# Minibinder variants against ribosome-binding factor A

The binder covers a surface of ribosome-binding factor A, from the Parcubacteria group, where the edge of a β-sheet runs beside a helix. Hydrophobic side chains occupy the middle of this surface, and charged ones line its rim. All structures and binding outcomes described here are computed rather than measured.

Target sequence: MSHRIERLDELIRQVLGRIILEEEDFGPGVLVTIMKVQTSDDVLHSNVFLSVYPTEKGEGVLERLNRHIFNLQQLLNKKLEMRPVPKIRFVLDKTEAEAQELEELMEK

Starting binder sequence: MSTVRMLKEDFKDPEALIRRLEEEGEHDVAEFIRRVVHTPQMQRLIERYDRFELLEDGGRIVLLPN

The two are predicted to dock like this:
Amino acid sequence: MSHRIERLDELIRQVLGRIILEEEDFGPGVLVTIMKVQTSDDVLHSNVFLSVYPTEKGEGVLERLNRHIFNLQQLLNKKLEMRPVPKIRFVLDKTEAEAQELEELMEK
Amino acid sequence: MSTVRMLKEDFKDPEALIRRLEEEGEHDVAEFIRRVVHTPQMQRLIERYDRFELLEDGGRIVLLPN
Repeated sequence: MSHRIERLDELIRQVLGRIILEEEDFGPGVLVTIMKVQTSDDVLHSNVFLSVYPTEKGEGVLERLNRHIFNLQQLLNKKLEMRPVPKIRFVLDKTEAEAQELEELMEK
Repeated sequence: MSTVRMLKEDFKDPEALIRRLEEEGEHDVAEFIRRVVHTPQMQRLIERYDRFELLEDGGRIVLLPN
């Protein structure tokens, strides 16, 4: 039954989005999109897939989030108040960057 | 902090969406949408998802597509 994991994924996505907005400042004009959360079957680990606009800001956003990940995890744990709470890991979704690179090659 | 909800259908007329946002006082969101709505990145999101929850605070934006 994966529907309980899917609901946990969505809950993590919603809660983490609000935490990131409140705790982080990526500078003006930067959009962070949380595409999805994938939690492992044993509920120990969650991949948080991000997309960043503009794409050149992606590495900086990821590095900042990784630098603060302990604090973000603690806030997530507090908000969820359930056990276990999966350990999060941020993953940059390369789909947007790859699509942009392909489009630029085809234009030039 | 504001939370703005948009539907895929709202993007069929971006100018109307932007006017609605400005009338609601969501000037930072309206300006952001004006900047990004025609980009390939945003268009791919609009094609893929039906609903969008946009969290805004002090010009900072987090998007939660559904």

The third strand of the 66-residue binder pairs with the backbone of target Val32 and Ile34. On one side of this pairing, binder side chains meet the target helix from Arg13 to Leu21. On the other, the strand and the binder's helices cover target Leu31, Thr33, Met35 and Tyr53. All substitutions are in the binder, and each variant is built from and compared with the best design so far.

## 1. Pro65 to Trp

Pro65, near the end of the pairing strand, rests against target Thr33 and hydrogen-bonds through its backbone to target Arg13. The predicted outcome for Trp, relative to the starting design, is a large loss of binding. The variant cannot be placed reliably on the target, possibly because the indole needs more room than the compact proline ring.

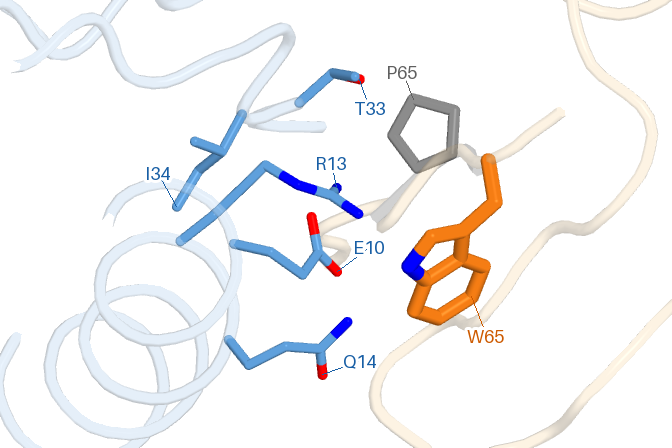
Pro65 to Trp is laid onto the earlier pose near target Arg13 and Thr33, with the old side chain gray, the new one orange and target residues blue. Each close-up shows one of several predicted models, with close polar atoms joined by dashes; the description keeps to bonds found in a majority of the models.

## 2. Val36 to Lys and Leu45 to Ala

Both residues lie in binder helices, Val36 against target Tyr53 and Leu45 against target Met35. Predicted affinity is far lower, and no dependable model of the complex results. Adding a charge at one hydrophobic contact and shortening the side chain at another could each be costly, but their effects cannot be separated.

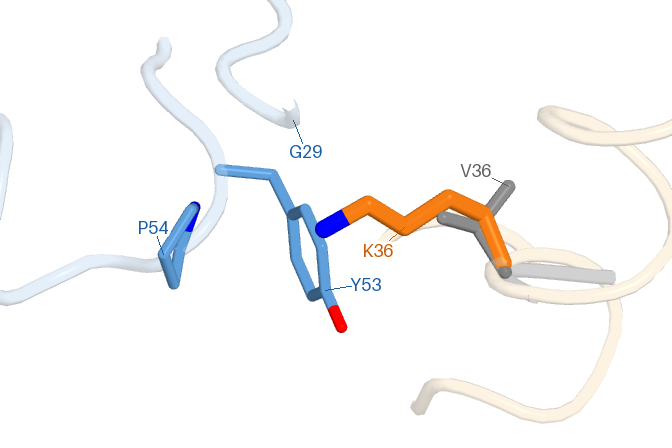
Val36 to Lys is overlaid on the earlier pose beside target Gly29, Tyr53 and Pro54.

## 3. Phe32 to Tyr and Val62 to Lys

Phe32, in the third helix, touches target Leu31, while Val62 projects from the pairing strand onto target Gly17 and Leu21. Together the substitutions weaken predicted affinity and leave the bound arrangement uncertain. Burying a lysine charge against the target helix is a plausible cause, although the added tyrosine hydroxyl may contribute.

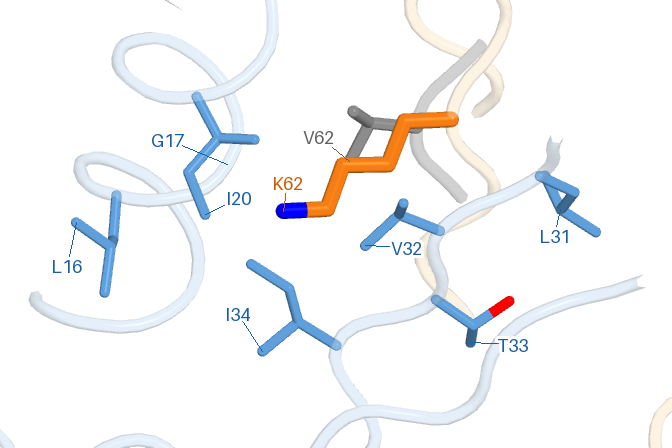
Val62 to Lys is laid onto the earlier pose near target Gly17, Ile20 and Val32.

## 4. Glu56 to Leu and Val62 to Phe

Glu56, in the second strand, only grazes target Leu21, whereas Val62 sits against both that residue and target Gly17. The pair appears to impair modelled binding severely, and the new contacts are unresolved. The shallow space over the target glycine may be too small for a phenyl ring, though Leu56 cannot be ruled out.

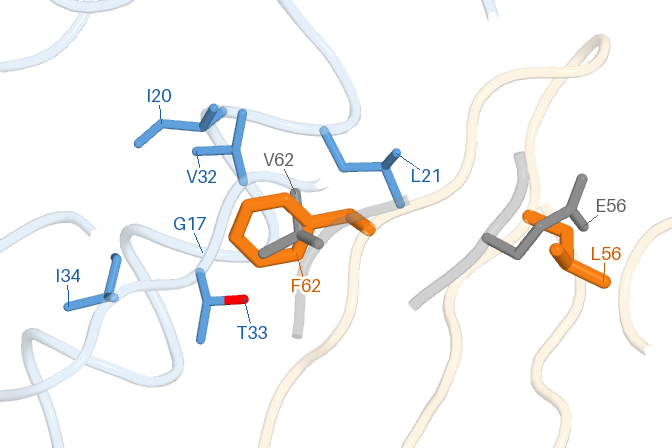
Val62 to Phe and Glu56 to Leu are shown with target Gly17, Ile20 and Leu21.

## 5. Arg60 to Trp

Arg60 begins the pairing strand, hydrogen-bonding to the backbone of target Leu21 and Glu24 and lying against target Asp25. Trp is predicted to make the binder far less potent, with no well-defined position on the target. Arginine can donate hydrogen bonds to several exposed carbonyls at a helix end, which a rigid indole probably cannot match.

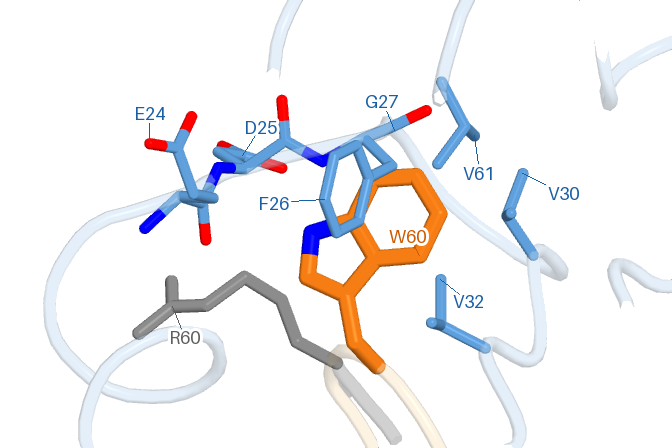
Arg60 to Trp is overlaid on the earlier pose near target Glu24, Asp25 and Phe26.

## 6. Arg35 to Glu

Arg35, in the third helix, makes only glancing contact with target Gly29. The computed outcome for Glu is a wash, and the starting design remains the best design so far. Glu35 has no persistent partner on the target, suggesting that this position is too peripheral for a charge reversal to matter.

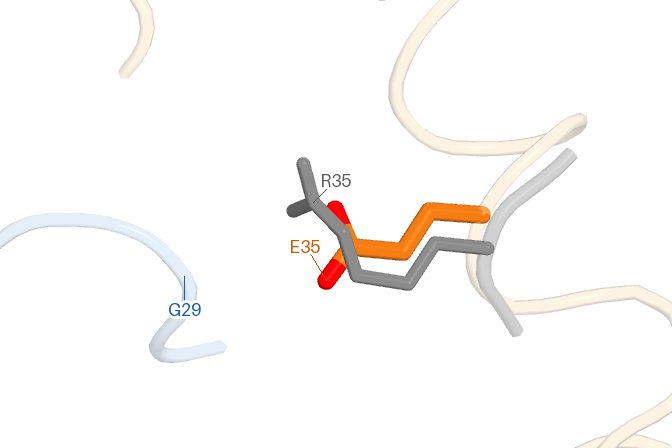
Arg35 to Glu is shown beside target Gly29.

## 7. Leu45 to Ile

Leu45 extends from the fourth helix onto target Met35. With Ile, predicted affinity is higher, and the substitution is carried forward. Ile45 only brushes target Thr33 and Ser51 in this model, so the contacts do not readily explain the gain. Branching nearer the backbone may let the helix settle better over the target sheet.

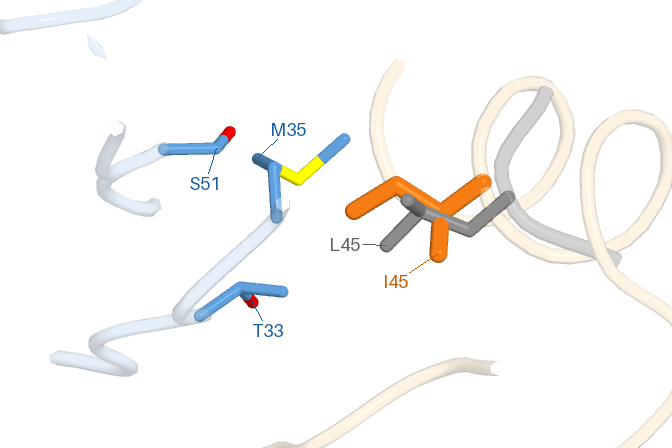
Leu45 to Ile is shown with target Thr33, Met35 and Ser51.

## 8. Tyr49 to Phe

Tyr49, in the loop after the fourth helix, lies against target Met35. Removing its hydroxyl weakens predicted affinity relative to the Ile45 design. Phe49 keeps that contact and also reaches target Arg13, but the interface shifts elsewhere. Among other changes, binder Arg48 meets target Met35, binder Gln41 leaves target Glu96, and binder Glu53 loses a hydrogen bond to target Gln14. The hydroxyl may help set how the binder sits.

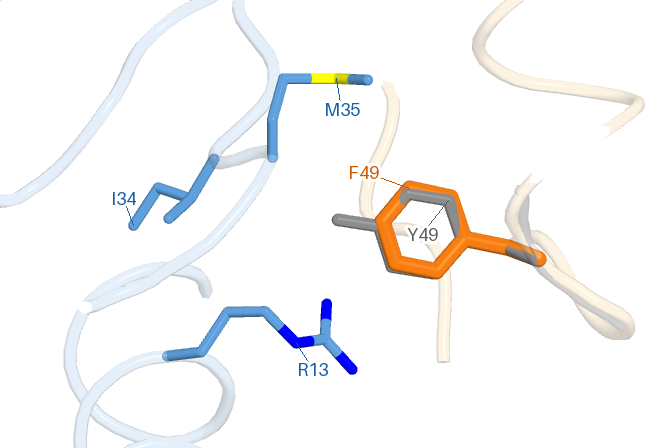
Tyr49 to Phe is shown with target Arg13, Ile34 and Met35, the old binder laid onto the new pose.

## 9. Thr3 to Glu and Leu64 to Glu

Thr3, in the first strand, scarcely reaches target Arg18, while Leu64, in the pairing strand, nestles among target Arg13, Gln14 and Ile34. The substitutions appear to impair computed binding greatly, and no reliable complex emerges. A partly buried carboxylate at position 64 is the likelier cause, despite the nearby arginine, but neither change is tested alone.

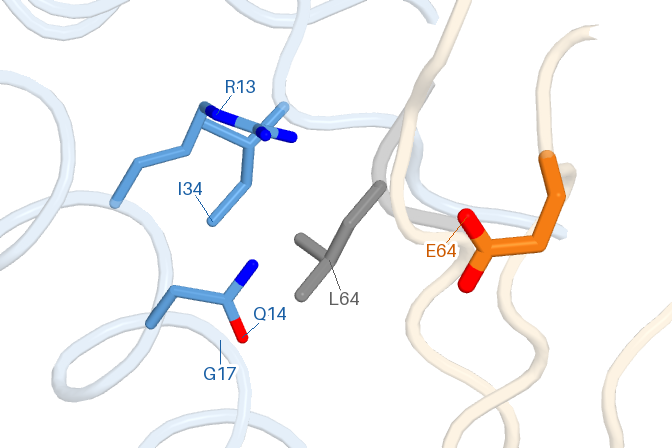
Leu64 to Glu is laid onto the earlier pose among target Arg13, Gln14, Gly17 and Ile34.

## 10. Leu63 to Asn

Leu63 is central to the strand pairing: its backbone hydrogen-bonds to target Val32 and Ile34, and its side chain covers target Leu31 and Thr33. Asn renders the binder much less potent in the prediction, and its placement is uncertain. Being polar and less inclined to form strands, Asn probably undermines both the packing and the pairing.

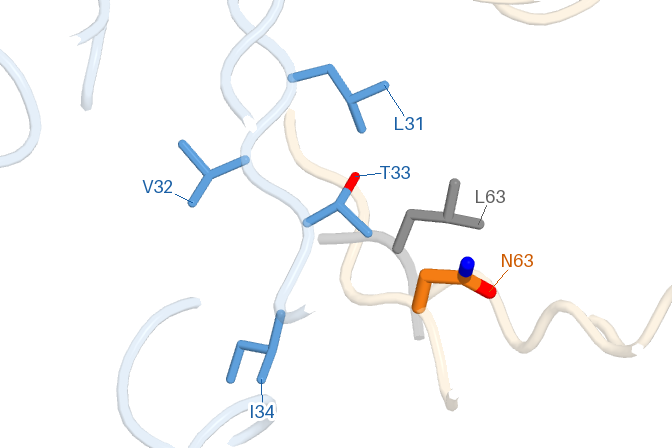
Leu63 to Asn is shown along target Leu31, Val32, Thr33 and Ile34.

## 11. Asn66 to Asp

Asn66 ends the binder and, in the best design so far, lightly touches target Glu10 and Arg13. The predicted outcome for Asp is a large loss, with no trustworthy bound structure. Such light contacts do not explain so large an effect, although extra negative charge at the chain terminus might repel target Glu10.

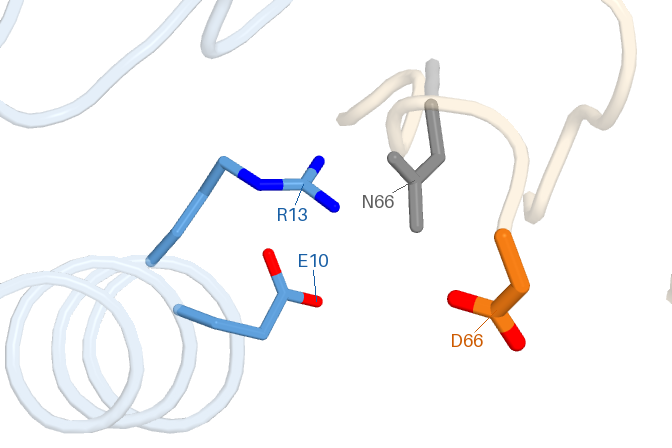
Asn66 to Asp is overlaid on the earlier pose beside target Glu10 and Arg13.

## 12. Leu63 to Ile

This variant exchanges Leu63, which lies over target Leu31 and Thr33, for an isomer of similar hydrophobicity. Predicted affinity is far lower, and the new contacts cannot be assigned. Since Ile generally suits strands, this result and that for Asn suggest that the site depends on leucine's shape as well as its nonpolar character.

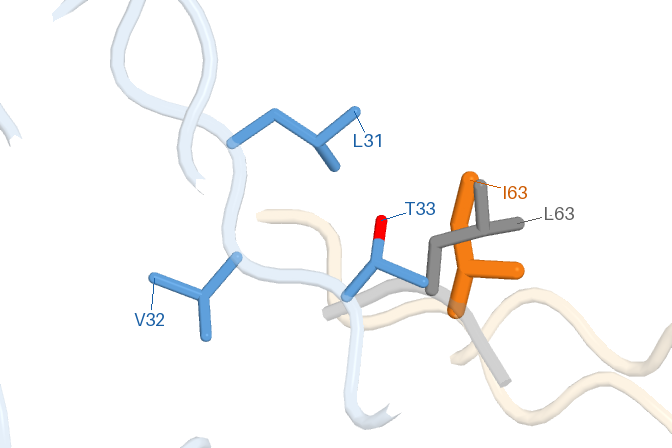
Leu63 to Ile is shown with target Leu31, Val32 and Thr33.

## 13. Val62 to Ala

Val62, which meets target Gly17 and Leu21, is here changed alone. Ala sharply weakens predicted affinity and yields no settled binding arrangement. A methyl group probably leaves a gap over the target glycine. Alongside the variants containing Lys and Phe, this points to a site suited to a medium-sized hydrophobic side chain.

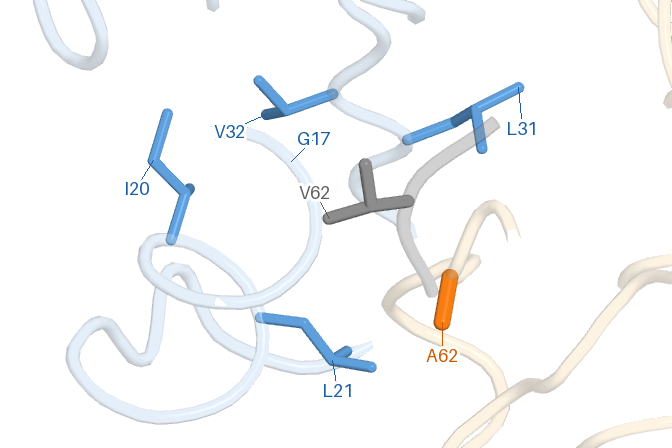
Val62 to Ala is shown facing target Gly17, Ile20 and Leu21.

## 14. Ile61 to Phe

Ile61, early in the pairing strand, leans on target Leu31. Phe appears to improve modelled binding greatly and joins Ile45 in the best design so far. Its one clear contact is a backbone hydrogen bond with target Val32, which Ile61 also makes in the starting design, so the contacts leave the gain unexplained. The ring may pack within the binder in a way that steadies the strand.

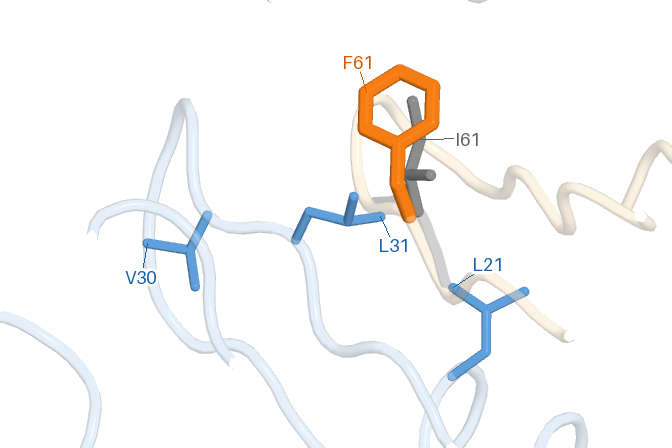
Ile61 to Phe is shown near target Leu21, Val30 and Leu31.

## 15. Phe32 to Met and Phe61 to Tyr

Phe32 contacts target Leu31, and Phe61 pairs with the backbone of target Val32. The substitutions are predicted to render the binder more potent, and both are carried forward. Met32 reaches target Gly29 as well as Leu31, and Tyr61 keeps the backbone bond while resting on target Leu31. Elsewhere, binder Leu55 gains contact with target Leu21, and binder Thr39 parts from target Tyr53. Closer enclosure of target Leu31 may underlie the gain, which belongs to the pair jointly.

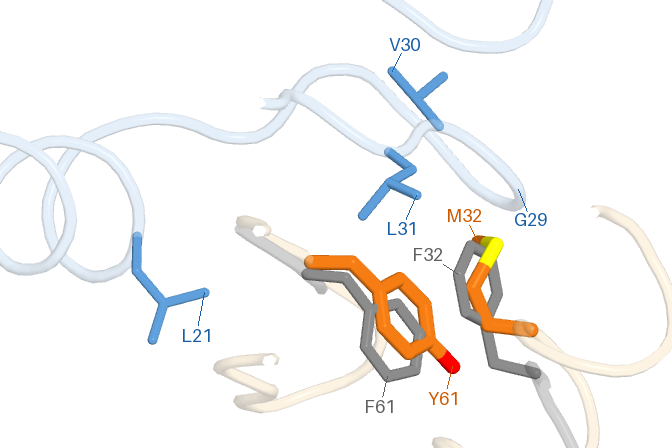
Phe61 to Tyr and Phe32 to Met are shown with target Gly29, Val30 and Leu31.

## 16. Ile45 to Val and Glu53 to Met

Ile45 now sits against target Thr33 and Met35. Glu53, in the second strand, hydrogen-bonds to target Gln14 and forms a salt bridge with target Arg18. The predicted binding outcome is essentially even, and neither substitution is kept. Val45 retains target Met35, which binder Arg48 also contacts, while Met53 only skims target Arg18. The polar contacts of Glu53 may contribute little, or the two changes may offset each other.

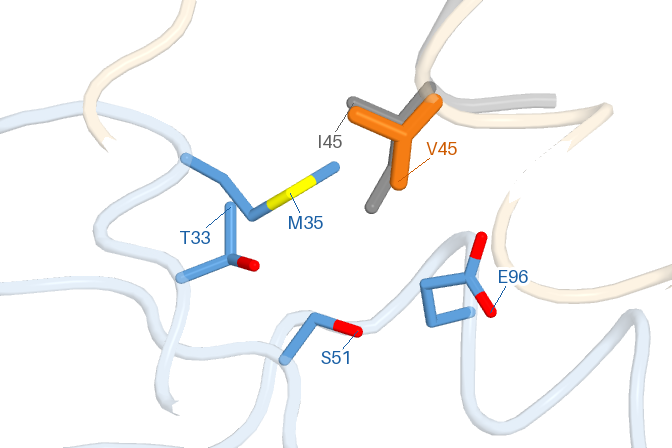
Ile45 to Val is shown with target Thr33, Met35, Ser51 and Glu96.

## 17. Leu54 to Trp

Leu54, in the second strand, makes marginal contact with target Leu31. Predicted affinity with Trp is similar, so Leu54 stays. Trp54 lies more fully against target Leu31, but neighboring binder Leu55 loses its contact with target Leu21, which may cancel any benefit.

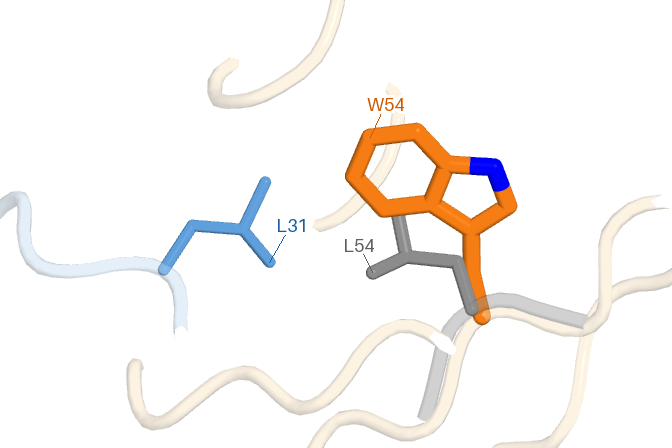
Leu54 to Trp is shown beside target Leu31.

## The best design and what the predictions favor

The best design overall is variant 15, which differs from the start by Phe32 to Met, Leu45 to Ile and Ile61 to Tyr. Its predicted binding is far better than that of the starting design.

Final binder sequence: MSTVRMLKEDFKDPEALIRRLEEEGEHDVAEMIRRVVHTPQMQRIIERYDRFELLEDGGRYVLLPN

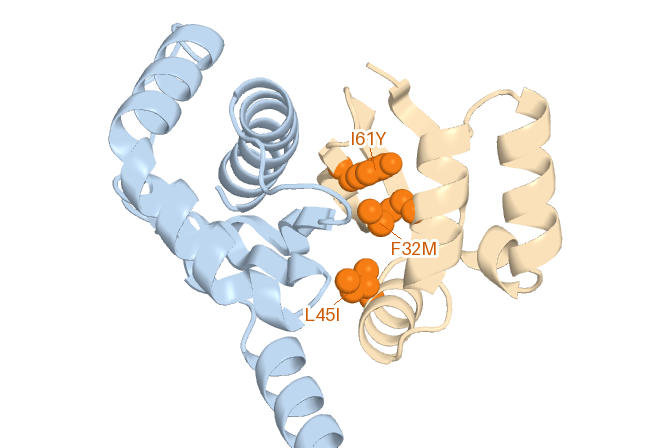
The whole final complex is shown with the target pale blue, the binder pale orange and the side chains that differ from the start as orange spheres.

The predictions favor an interface carried by binder residues 60 to 65, a strand that pairs with target Val32 and Ile34. Along it, they favor Arg60 to donate hydrogen bonds at the end of the target helix, Val62 to fit over target Gly17, Leu63 to cover target Leu31 and Thr33, and a compact Pro65. Hydrophobic Leu64 probably matters too, although it is changed only in combination. At position 61, an aromatic ring is favored over Ile.

Around this strand, the favored binder side chains are largely nonpolar: Met32 together with Tyr61 at target Leu31, Ile45 over target Thr33 and Met35, and probably Val36 at target Tyr53. Binder position 49 favors Tyr, which hydrogen-bonds to the backbone of target Met35 in the final model. Binder positions 35 and 54, and perhaps 53, tolerate the changes tried.

The predictions argue against placing charge in the hydrophobic contacts, an acidic side chain at binder position 66, and Trp at position 60 or 65. They also disfavor changing the size or branching of binder Val62 and Leu63, where even conservative substitutions bring large computed losses.